The target is a putative glutaredoxin from Deinococci.

Target sequence: MITMYSTAWCSDCKATKMALERLGLSYTEIDIDQHPEGERLVLEANAGRRSVPTLVYAGQAASMSRFSVKKLQEWLEQVGLLEAARS

Starting minibinder: DEKERMKRLAKKYLENPEEVVEQLKKASKEEREEMMHVFLNAMSYAFDESDEESKEKKKKLMRAFKEVLEENGEEEEEPFDGFFFLFEAYVQ

Structure prediction before any mutation:
């Protein structure tokens, strides 16, 4: 459901995955070093910056670089997933 | 290789935790944020759960970061709130 664009050995990516799992949210991970179309999406979503992790849900993208619980929760609420995570 | 670079940084941090703590106490808020980011990435590359000595040294450094952030009242401030989330996961 959620797609996370990441790279290997990324602490923000690990933190984001751990938080999503604790909230009971499913995600698919795409390594942008191995997927040029995914890298292009990340660049387009982030003003030309290769910012990881980048989360995409229902056509809405947000970077979670410099992971923050507040930032993730705000995005989840924005895309309508926060209520599902609490249930 | 970035993996090897992060391994060297992690080793340096683990060998001199008291020096890292001293630097944290002297750092500005902006410097602490950057040090936290570098530290978390370095530990992510070099983390070995089966090595008890490295696990204990990592926990010691995590506690030191936590204490400095609390001392400065930053525990709920972005992105430091992310550190406290990771602390609960790693230092239980």
């Amino acid at each position: 459901m959620i797609t996370m664009y990441s790279t290997a050995w990324c602490s923000d990516c690990k933190a984001t995955k751990m938080a999503l799992e604790r909230l009971g949210l499913s995600y698919t991970e795409i390594d942008i070093d191995q997927h040029p179309e995914g890298e292009r999406l990340v660049l387009e979503a982030n003003a030309g910056r290769r910012s990881v992790p980048t989360l995409v849900y229902a056509g809405q993208a947000a970077s979670m670089s410099r992971f923050s619980v507040k930032k993730l929760q705000e995005w989840l609420e924005q895309v309508g997933l926060l209520e599902a995570a609490r249930s | 290789d970035e993996k090897e670079r992060m391994k060297r940084l992690a080793k340096k941090y683990l060998e001199n935790p008291e020096e890292v703590v001293e630097q944290l106490k002297k750092a500005s808020k902006e410097e602490r944020e950057e040090m936290m980011h570098v530290f978390l990435n370095a530990m992510s590359y070099a983390f070995d759960e089966s090595d008890e000595e490295s696990k204990e040294k990592k926990k010691k450094l995590m506690r030191a970061f936590k204490e400095v952030l609390e001392e400065n009242g930053e525990e709920e401030e972005e992105p430091f709130d992310g550190f406290f989330f990771l602390f609960e996961a790693y230092v239980q």

All structures and outcomes here are computed predictions; no affinity has been measured.

## Step 1: Positions 34, 40 and 90

The binder receives Glu34→Gln, Leu40→Ile and Tyr90→Phe. Its Glu34 forms a salt bridge with target Arg66, while Leu40 and Tyr90 graze target Ser11 and Met18, respectively.

Predicted affinity is far lower, and no reliable pose emerges. Neutralizing the salt bridge may contribute, but the replacements cannot be separated. The starting sequence remains the working design.

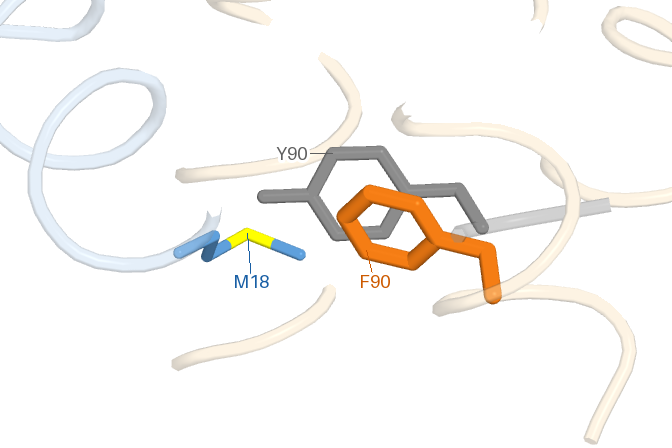
Tyr90→Phe beside target Met18, with the old side chain gray, the new one orange and the target blue. Throughout, dashed lines are the polar contacts of just the one model drawn; the description keeps to bonds found in a majority of the models.

## Step 2: Positions 34, 40 and 78

Glu34→Asp shortens the partner of target Arg66, Leu40→Gln puts an amide near target Ser11, and Glu78→Asp shortens a loop residue lying against target Ser68 and Lys70.

The variant underperforms badly in silico and cannot be placed with confidence. Both acids keep their charge, so lost reach or the more polar position 40 may be responsible.

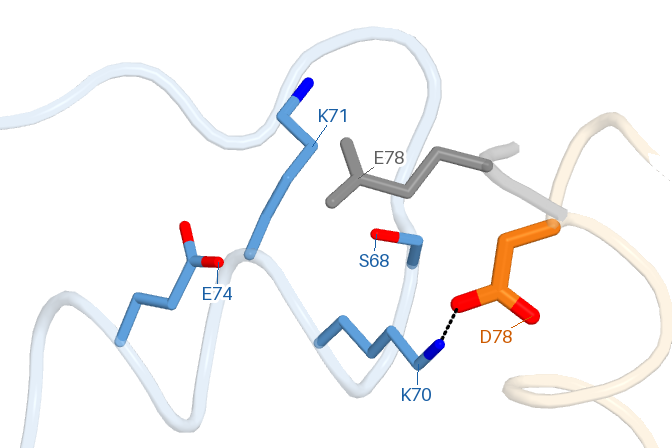
Glu78→Asp with target Ser68, Lys70, Lys71 and Glu74.

## Step 3: Positions 2, 16, 44 and 82

Glu2→Met and Asn16→His alter residues without lasting target contacts. Ser44→Asn changes a helix 3 residue that touches target Ser11 and hydrogen-bonds to target Lys14. Gly82→Ala adds a methyl near target Phe67.

The modelled interface improves greatly, and all four enter the working design. Asn44 rests on target Trp9 and hydrogen-bonds to its backbone. Ala82 makes only glancing contacts but may steady helix 5, where Asp81, Phe85 and Leu86 gain contacts with target Phe67, Ala15 and Ser11, respectively. The gain comes despite Glu33 losing its salt bridge to target Arg66.

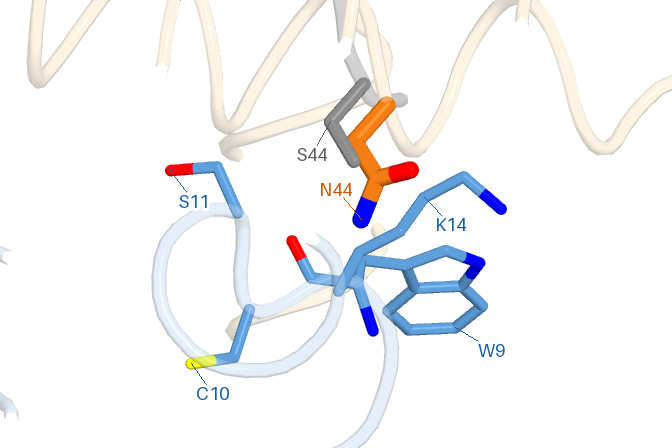
Ser44→Asn with target Trp9, Cys10, Ser11 and Lys14.

## Step 4: Three acids and a leucine

Glu34→Asp and Glu88→Asp shorten the salt-bridge partners of target Arg66 and Arg22. Asp48→Ser alters a residue hydrogen-bonded to target Trp9, and Leu86→Tyr enlarges one nestled against target Ser11, Lys14 and Ala15.

Predicted affinity falls sharply, leaving no dependable pose. Weakened salt bridges and crowding by tyrosine are both plausible causes.

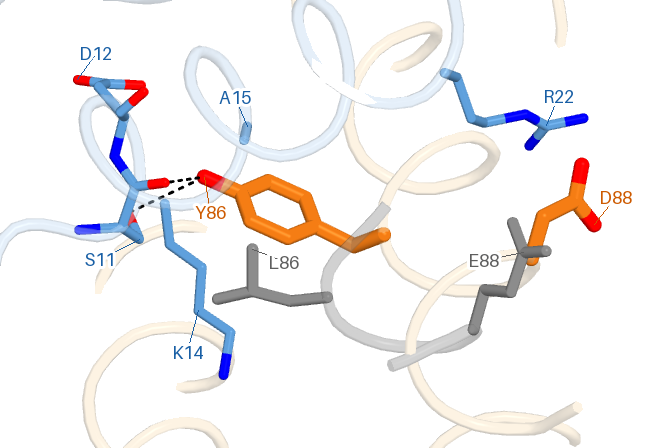
Leu86→Tyr and Glu88→Asp with target Ser11, Lys14, Ala15 and Arg22.

## Step 5: Positions 7, 16, 30 and 44

Lys7→Leu, His16→Asn and Glu30→Asp lie outside the interface, while Asn44→Ser removes the amide bonded to the backbone of target Trp9.

This combination underperforms in silico. Ser44 returns to target Lys14, and Leu86 and Tyr90 lose contact with target Ala15 and Lys14. Asparagine may seat the binder better, though this step does not isolate it.

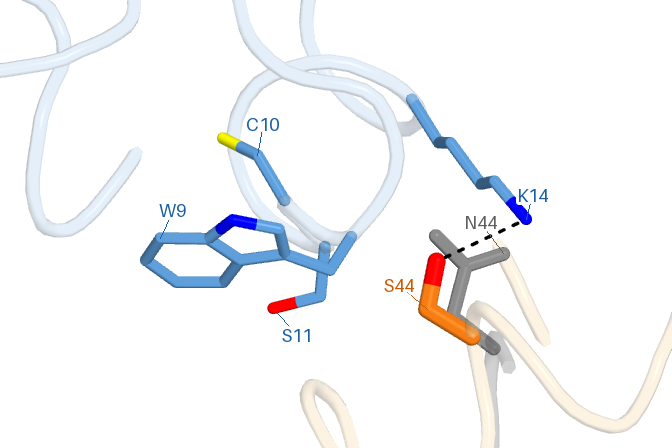
Asn44→Ser with target Trp9, Cys10, Ser11 and Lys14.

## Step 6: Positions 3, 20 and 80

Lys3→Asp reverses the charge of a helix 1 residue resting on target Trp9. Val20→Phe and Phe80→Tyr change residues with no persistent target partner.

The modelled interface deteriorates severely, and placement becomes uncertain. Lost packing at position 3 could matter, as could a bulky Phe20 disturbing the binder's fold.

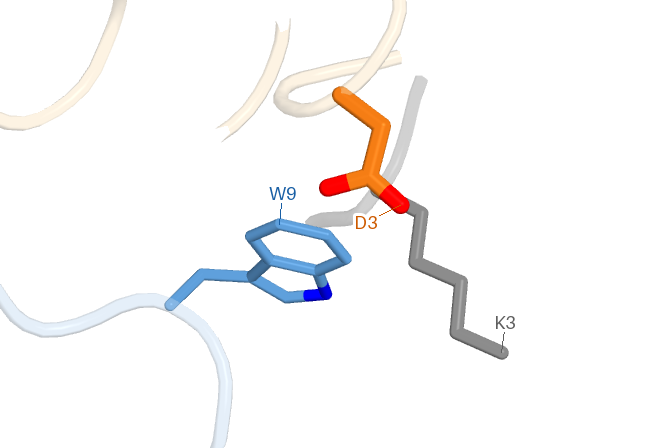
Lys3→Asp beside target Trp9.

## Step 7: Position 90

Tyr90→Phe, now alone, removes the hydroxyl from a helix 5 ring lying against target Lys14.

Predicted affinity is lower. The ring keeps that contact, but Phe85 loses target Ala15. The hydroxyl may suit the polar surroundings of the lysine.

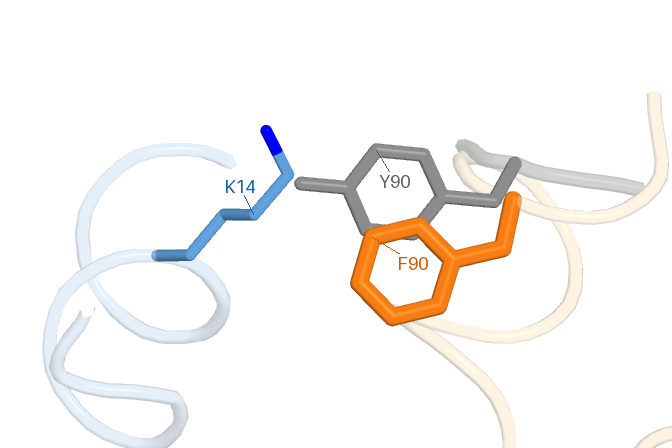
Tyr90→Phe beside target Lys14.

## Step 8: Positions 3, 82 and 89

Lys3→Glu, Ala82→Gly and Ala89→Glu change residues that respectively touch target Trp9, skim target Phe67 and sit against target Met18.

In silico, the variant underperforms by a wide margin. Glu89 keeps its contact and adds a salt bridge to target Arg22, but Glu3 leaves target Trp9, and glycine may loosen helix 5. An added salt bridge does not guarantee a better design.

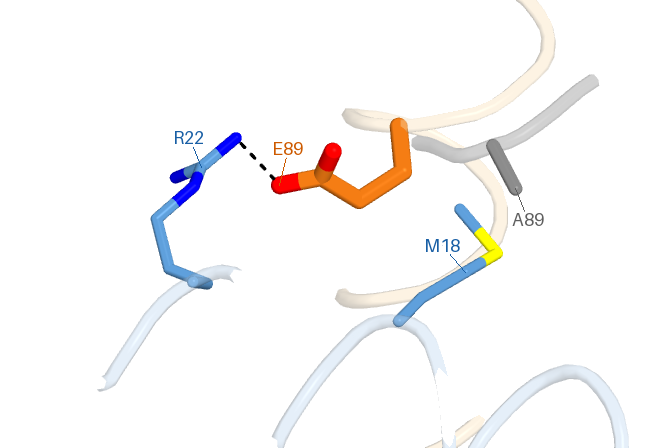
Ala89→Glu with target Met18 and Arg22, the old binder superimposed on the new pose.

## Step 9: Positions 48, 78 and 85

Asp48→Glu lengthens an acid at target Trp9, and Glu78→Asp shortens one at target Ser68 and Lys70. Phe85→Ile removes a ring surrounded by target Ala15, Met18, Ala19, Arg22, Phe67 and Val69.

Predicted affinity is much lower, with no convincing pose. Branched isoleucine probably fills this largely nonpolar pocket poorly, although the acids may share responsibility.

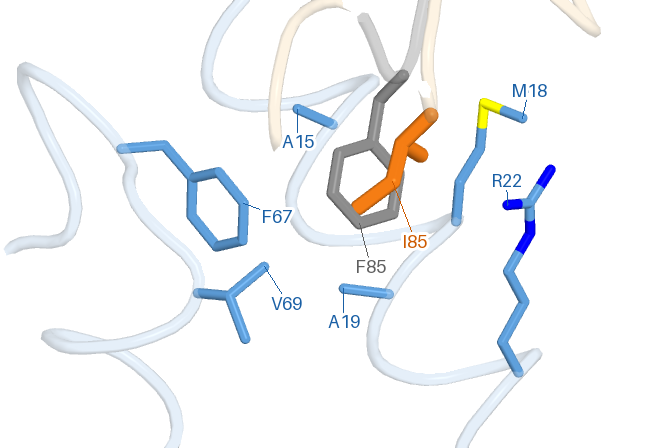
Phe85→Ile among target Ala15, Met18, Ala19, Arg22, Phe67 and Val69.

## Step 10: Position 49

Glu49→Arg reverses the charge of a binder loop residue with no regular target contact.

The modelled interface deteriorates markedly. Arginine finds no steady partner either, so the contacts do not explain the result.

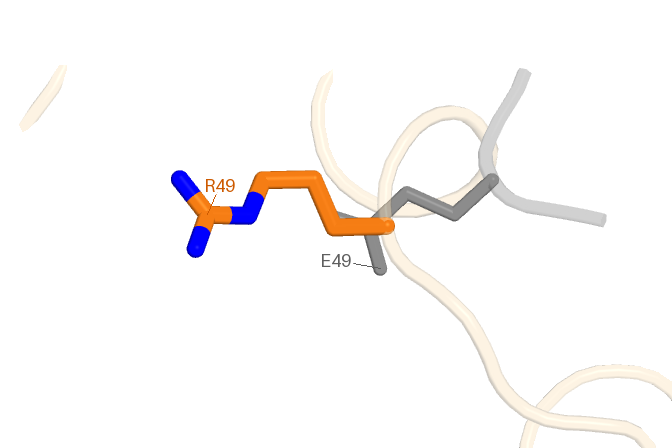
Glu49→Arg, with no target residue close enough to draw.

## Step 11: Position 3

Lys3→Asp alone removes the long side chain lying on target Trp9.

The replacement underperforms in silico. Aspartate only brushes the ring, and Leu86 loses target Ala15. Lysine's methylene groups seem to provide useful packing in this design.

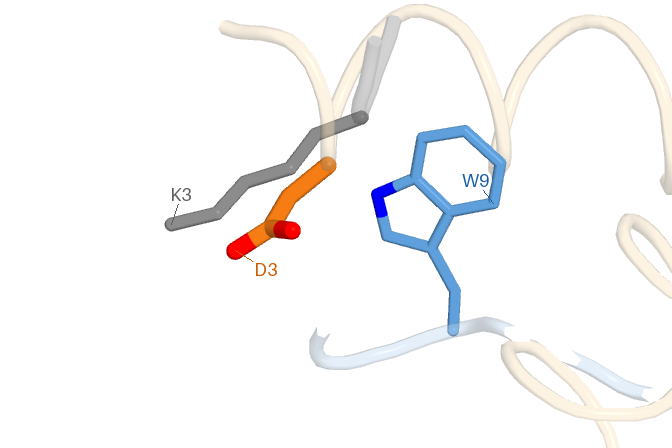
Lys3→Asp next to target Trp9.

## Step 12: Position 85

Phe85→Tyr adds a hydroxyl to the ring in the pocket around target Met18 and Phe67.

Predicted affinity drops steeply, and no trustworthy pose remains. A polar group may be costly to bury in these mostly hydrophobic surroundings.

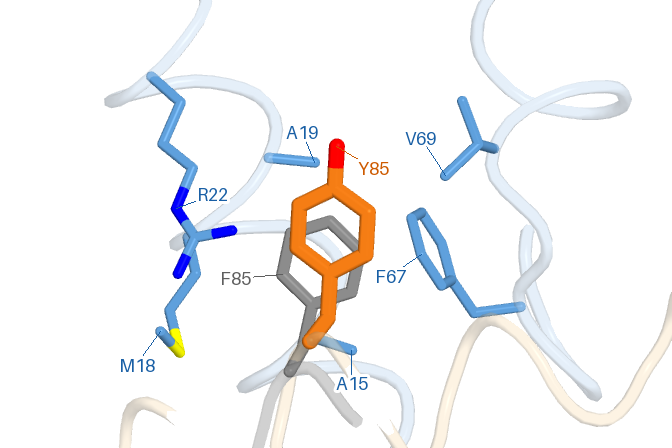
Phe85→Tyr among target Ala15, Met18, Ala19, Arg22, Phe67 and Val69.

## Step 13: Positions 58, 72 and 80

Lys58→Ile and Asn72→His in helix 4 accompany Phe80→Tyr in a loop. None of the old residues consistently touches the target.

The variant outperforms the working design in silico and takes its place. The new residues also stay off the interface, so contacts offer no explanation; an effect on the binder's fold is possible.

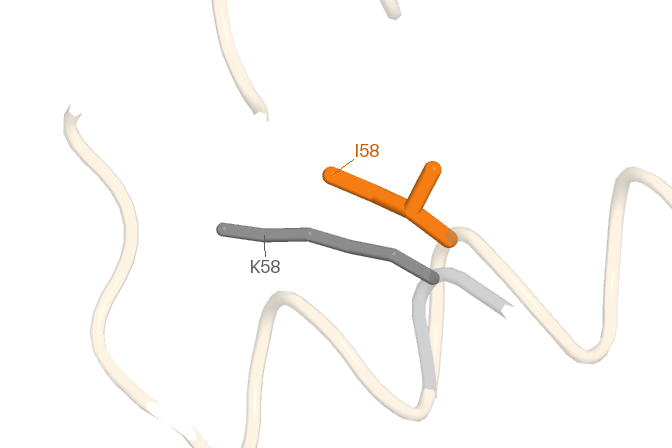
Lys58→Ile, with no target residue nearby.

## Step 14: Position 3

Lys3→Asp is applied to the updated design, where lysine still leans on target Trp9.

Predicted affinity is essentially unchanged, and lysine stays. Asp3 hardly reaches the ring, but binder Met2 and Asn41 now contact it, perhaps compensating.

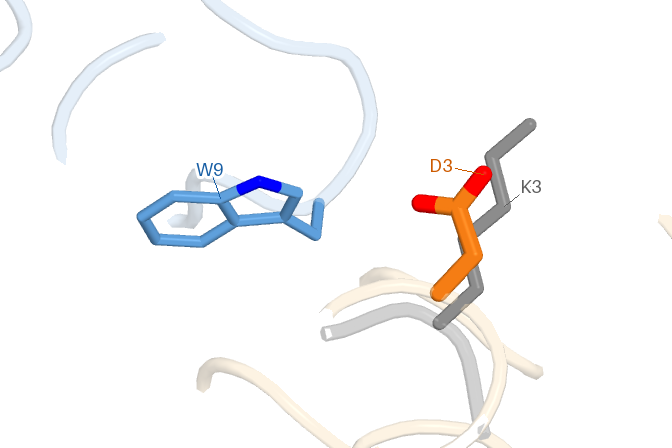
Lys3→Asp near target Trp9.

## Step 15: Position 54

Ser54→Thr adds a methyl to a helix 4 residue outside the interface.

The two designs perform alike in silico, and serine is retained. Threonine likewise has no target partner, which fits the neutral result.

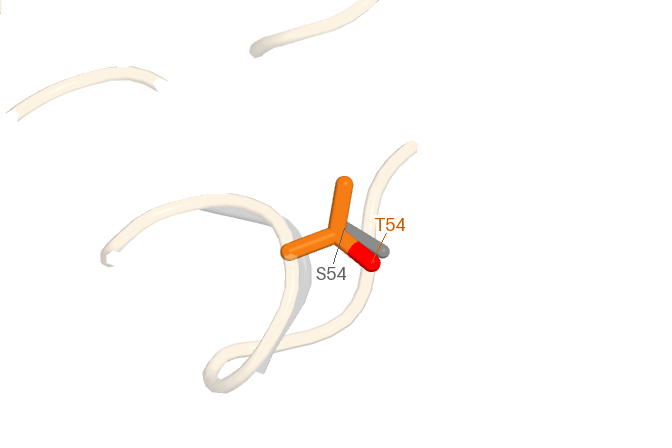
Ser54→Thr, with no target residue in range.

## Step 16: Position 49

Glu49→Arg returns, with the glutamate now grazing target Trp9.

Predicted affinity is higher, and Arg49 joins the working design. It only skims target Ala8, but Met2, Met6 and Asn41 settle against target Trp9 as Lys3 withdraws. Asp81 loses its packing against target Val69. The benefit may come from this rearrangement, and the contrast with step 10 shows how much the surrounding sequence matters.

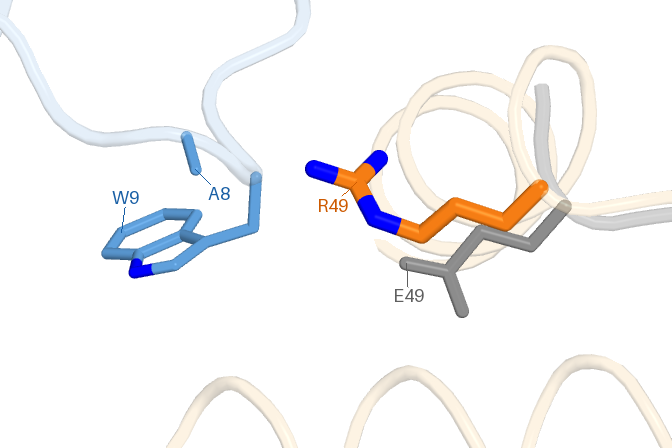
Glu49→Arg with target Ala8 and Trp9.

## Step 17: Position 77

Glu77→Asp shortens a loop acid with no lasting target contact.

The modelled interface holds level, and the replacement is not kept. Asp77 remains unengaged, while Asp81 regains packing against target Val69 without evident benefit.

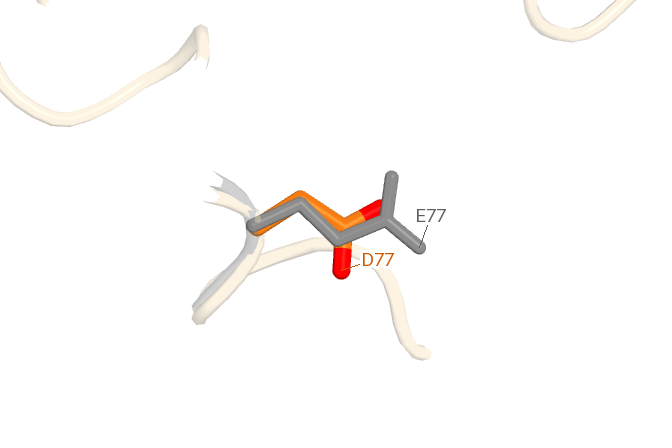
Glu77→Asp, with no target residue close by.

## Step 18: Position 3

Lys3→Asp now replaces a lysine only lightly touching target Ala8, Trp9 and Asp33.

Predicted affinity stays about the same, so Lys3 remains. Asp3 sits near the like charge of target Asp33, apparently tolerated now that the binder's methionines cover target Trp9.

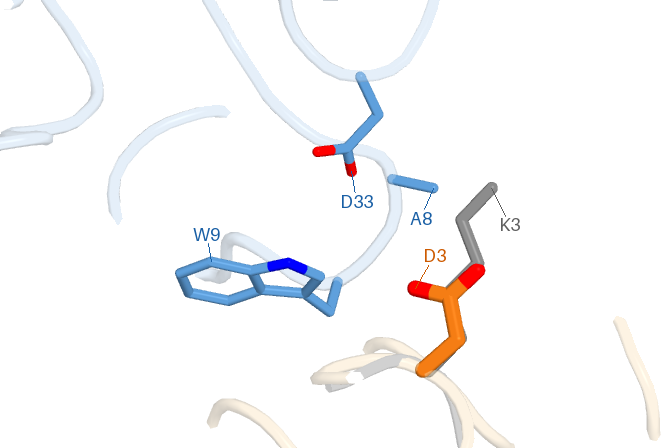
Lys3→Asp with target Ala8, Trp9 and Asp33.

## Step 19: Positions 19, 40, 44 and 85

Binder Glu19→Ala lies outside the interface. Leu40→Gly and Asn44→Ser trim residues against target Ser11, the asparagine also bonding to the backbone of target Trp9 and Cys10. Phe85→Tyr alters the ring in the nonpolar pocket.

The modelled interface deteriorates, and the set is dropped. Tyr85 keeps the pocket contacts this time, so tyrosine can fit. However, Gly40 scarcely reaches target Ser11, Ser44 lacks the bond to target Cys10, and Tyr45 and Leu86 lose target Ala8 and Ala15. The cost may be shared among these changes.

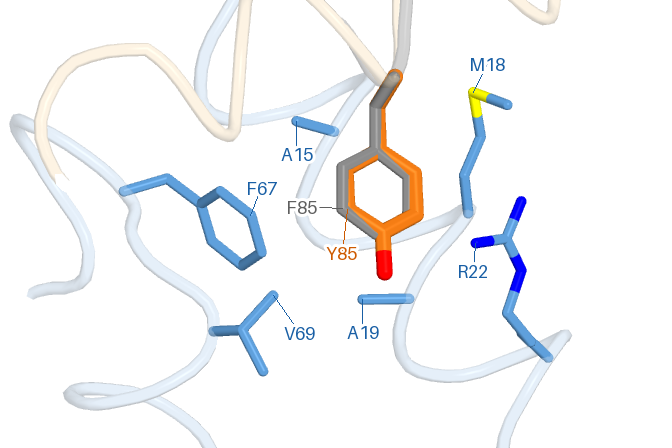
Phe85→Tyr with target Ala15, Met18, Ala19, Arg22, Phe67 and Val69.

## What the target wants

The best design overall comes from step 16 and far outperforms the start in silico. It carries Glu2→Met, Asn16→His, Ser44→Asn, Glu49→Arg, Lys58→Ile, Asn72→His, Phe80→Tyr and Gly82→Ala.

Final sequence: DMKERMKRLAKKYLEHPEEVVEQLKKASKEEREEMMHVFLNAMNYAFDRSDEESKEKIKKLMRAFKEVLEEHGEEEEEPYDAFFFLFEAYVQ

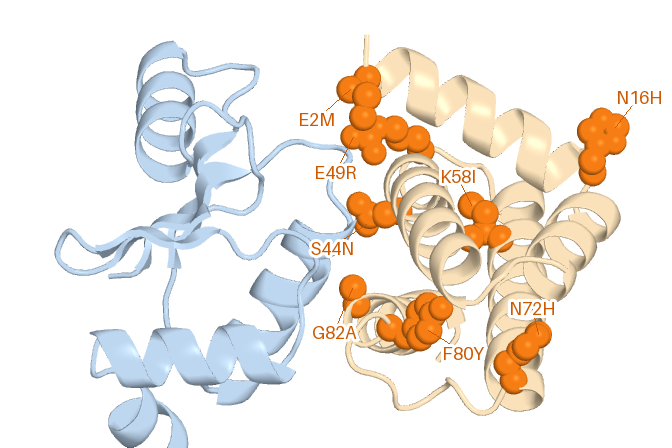
The final complex, with the target pale blue, the binder pale orange and side chains that differ from the start as orange spheres.

The predictions favor a hydrophobic face on binder helix 5. Phe85 fills the pocket around target Met18, Phe67 and Val69, flanked by small Ala82 and Ala89, with Leu86 and Tyr90 against target Lys14. Acids line the edges: Glu34 and Glu88 pair with target Arg66 and Arg22, while Glu78 and Asp81 hydrogen-bond to target Ser68 and the backbone of target Val69. His37 also bonds to target Arg66.

Along target Trp9 to Ser11, the favored design uses the amides Asn41 and Asn44 for hydrogen bonds to the backbone, with packing from Met2, Met6, Leu40 and Tyr45.

The predictions argue against tyrosine at binder position 85 and phenylalanine at 90. Shortened interface acids, serine at 44, isoleucine at 85 and tyrosine at 86 also look unfavorable, though they appear only in combinations. Preferences at positions 3 and 49 depend on the rest of the binder and deserve retesting whenever it changes.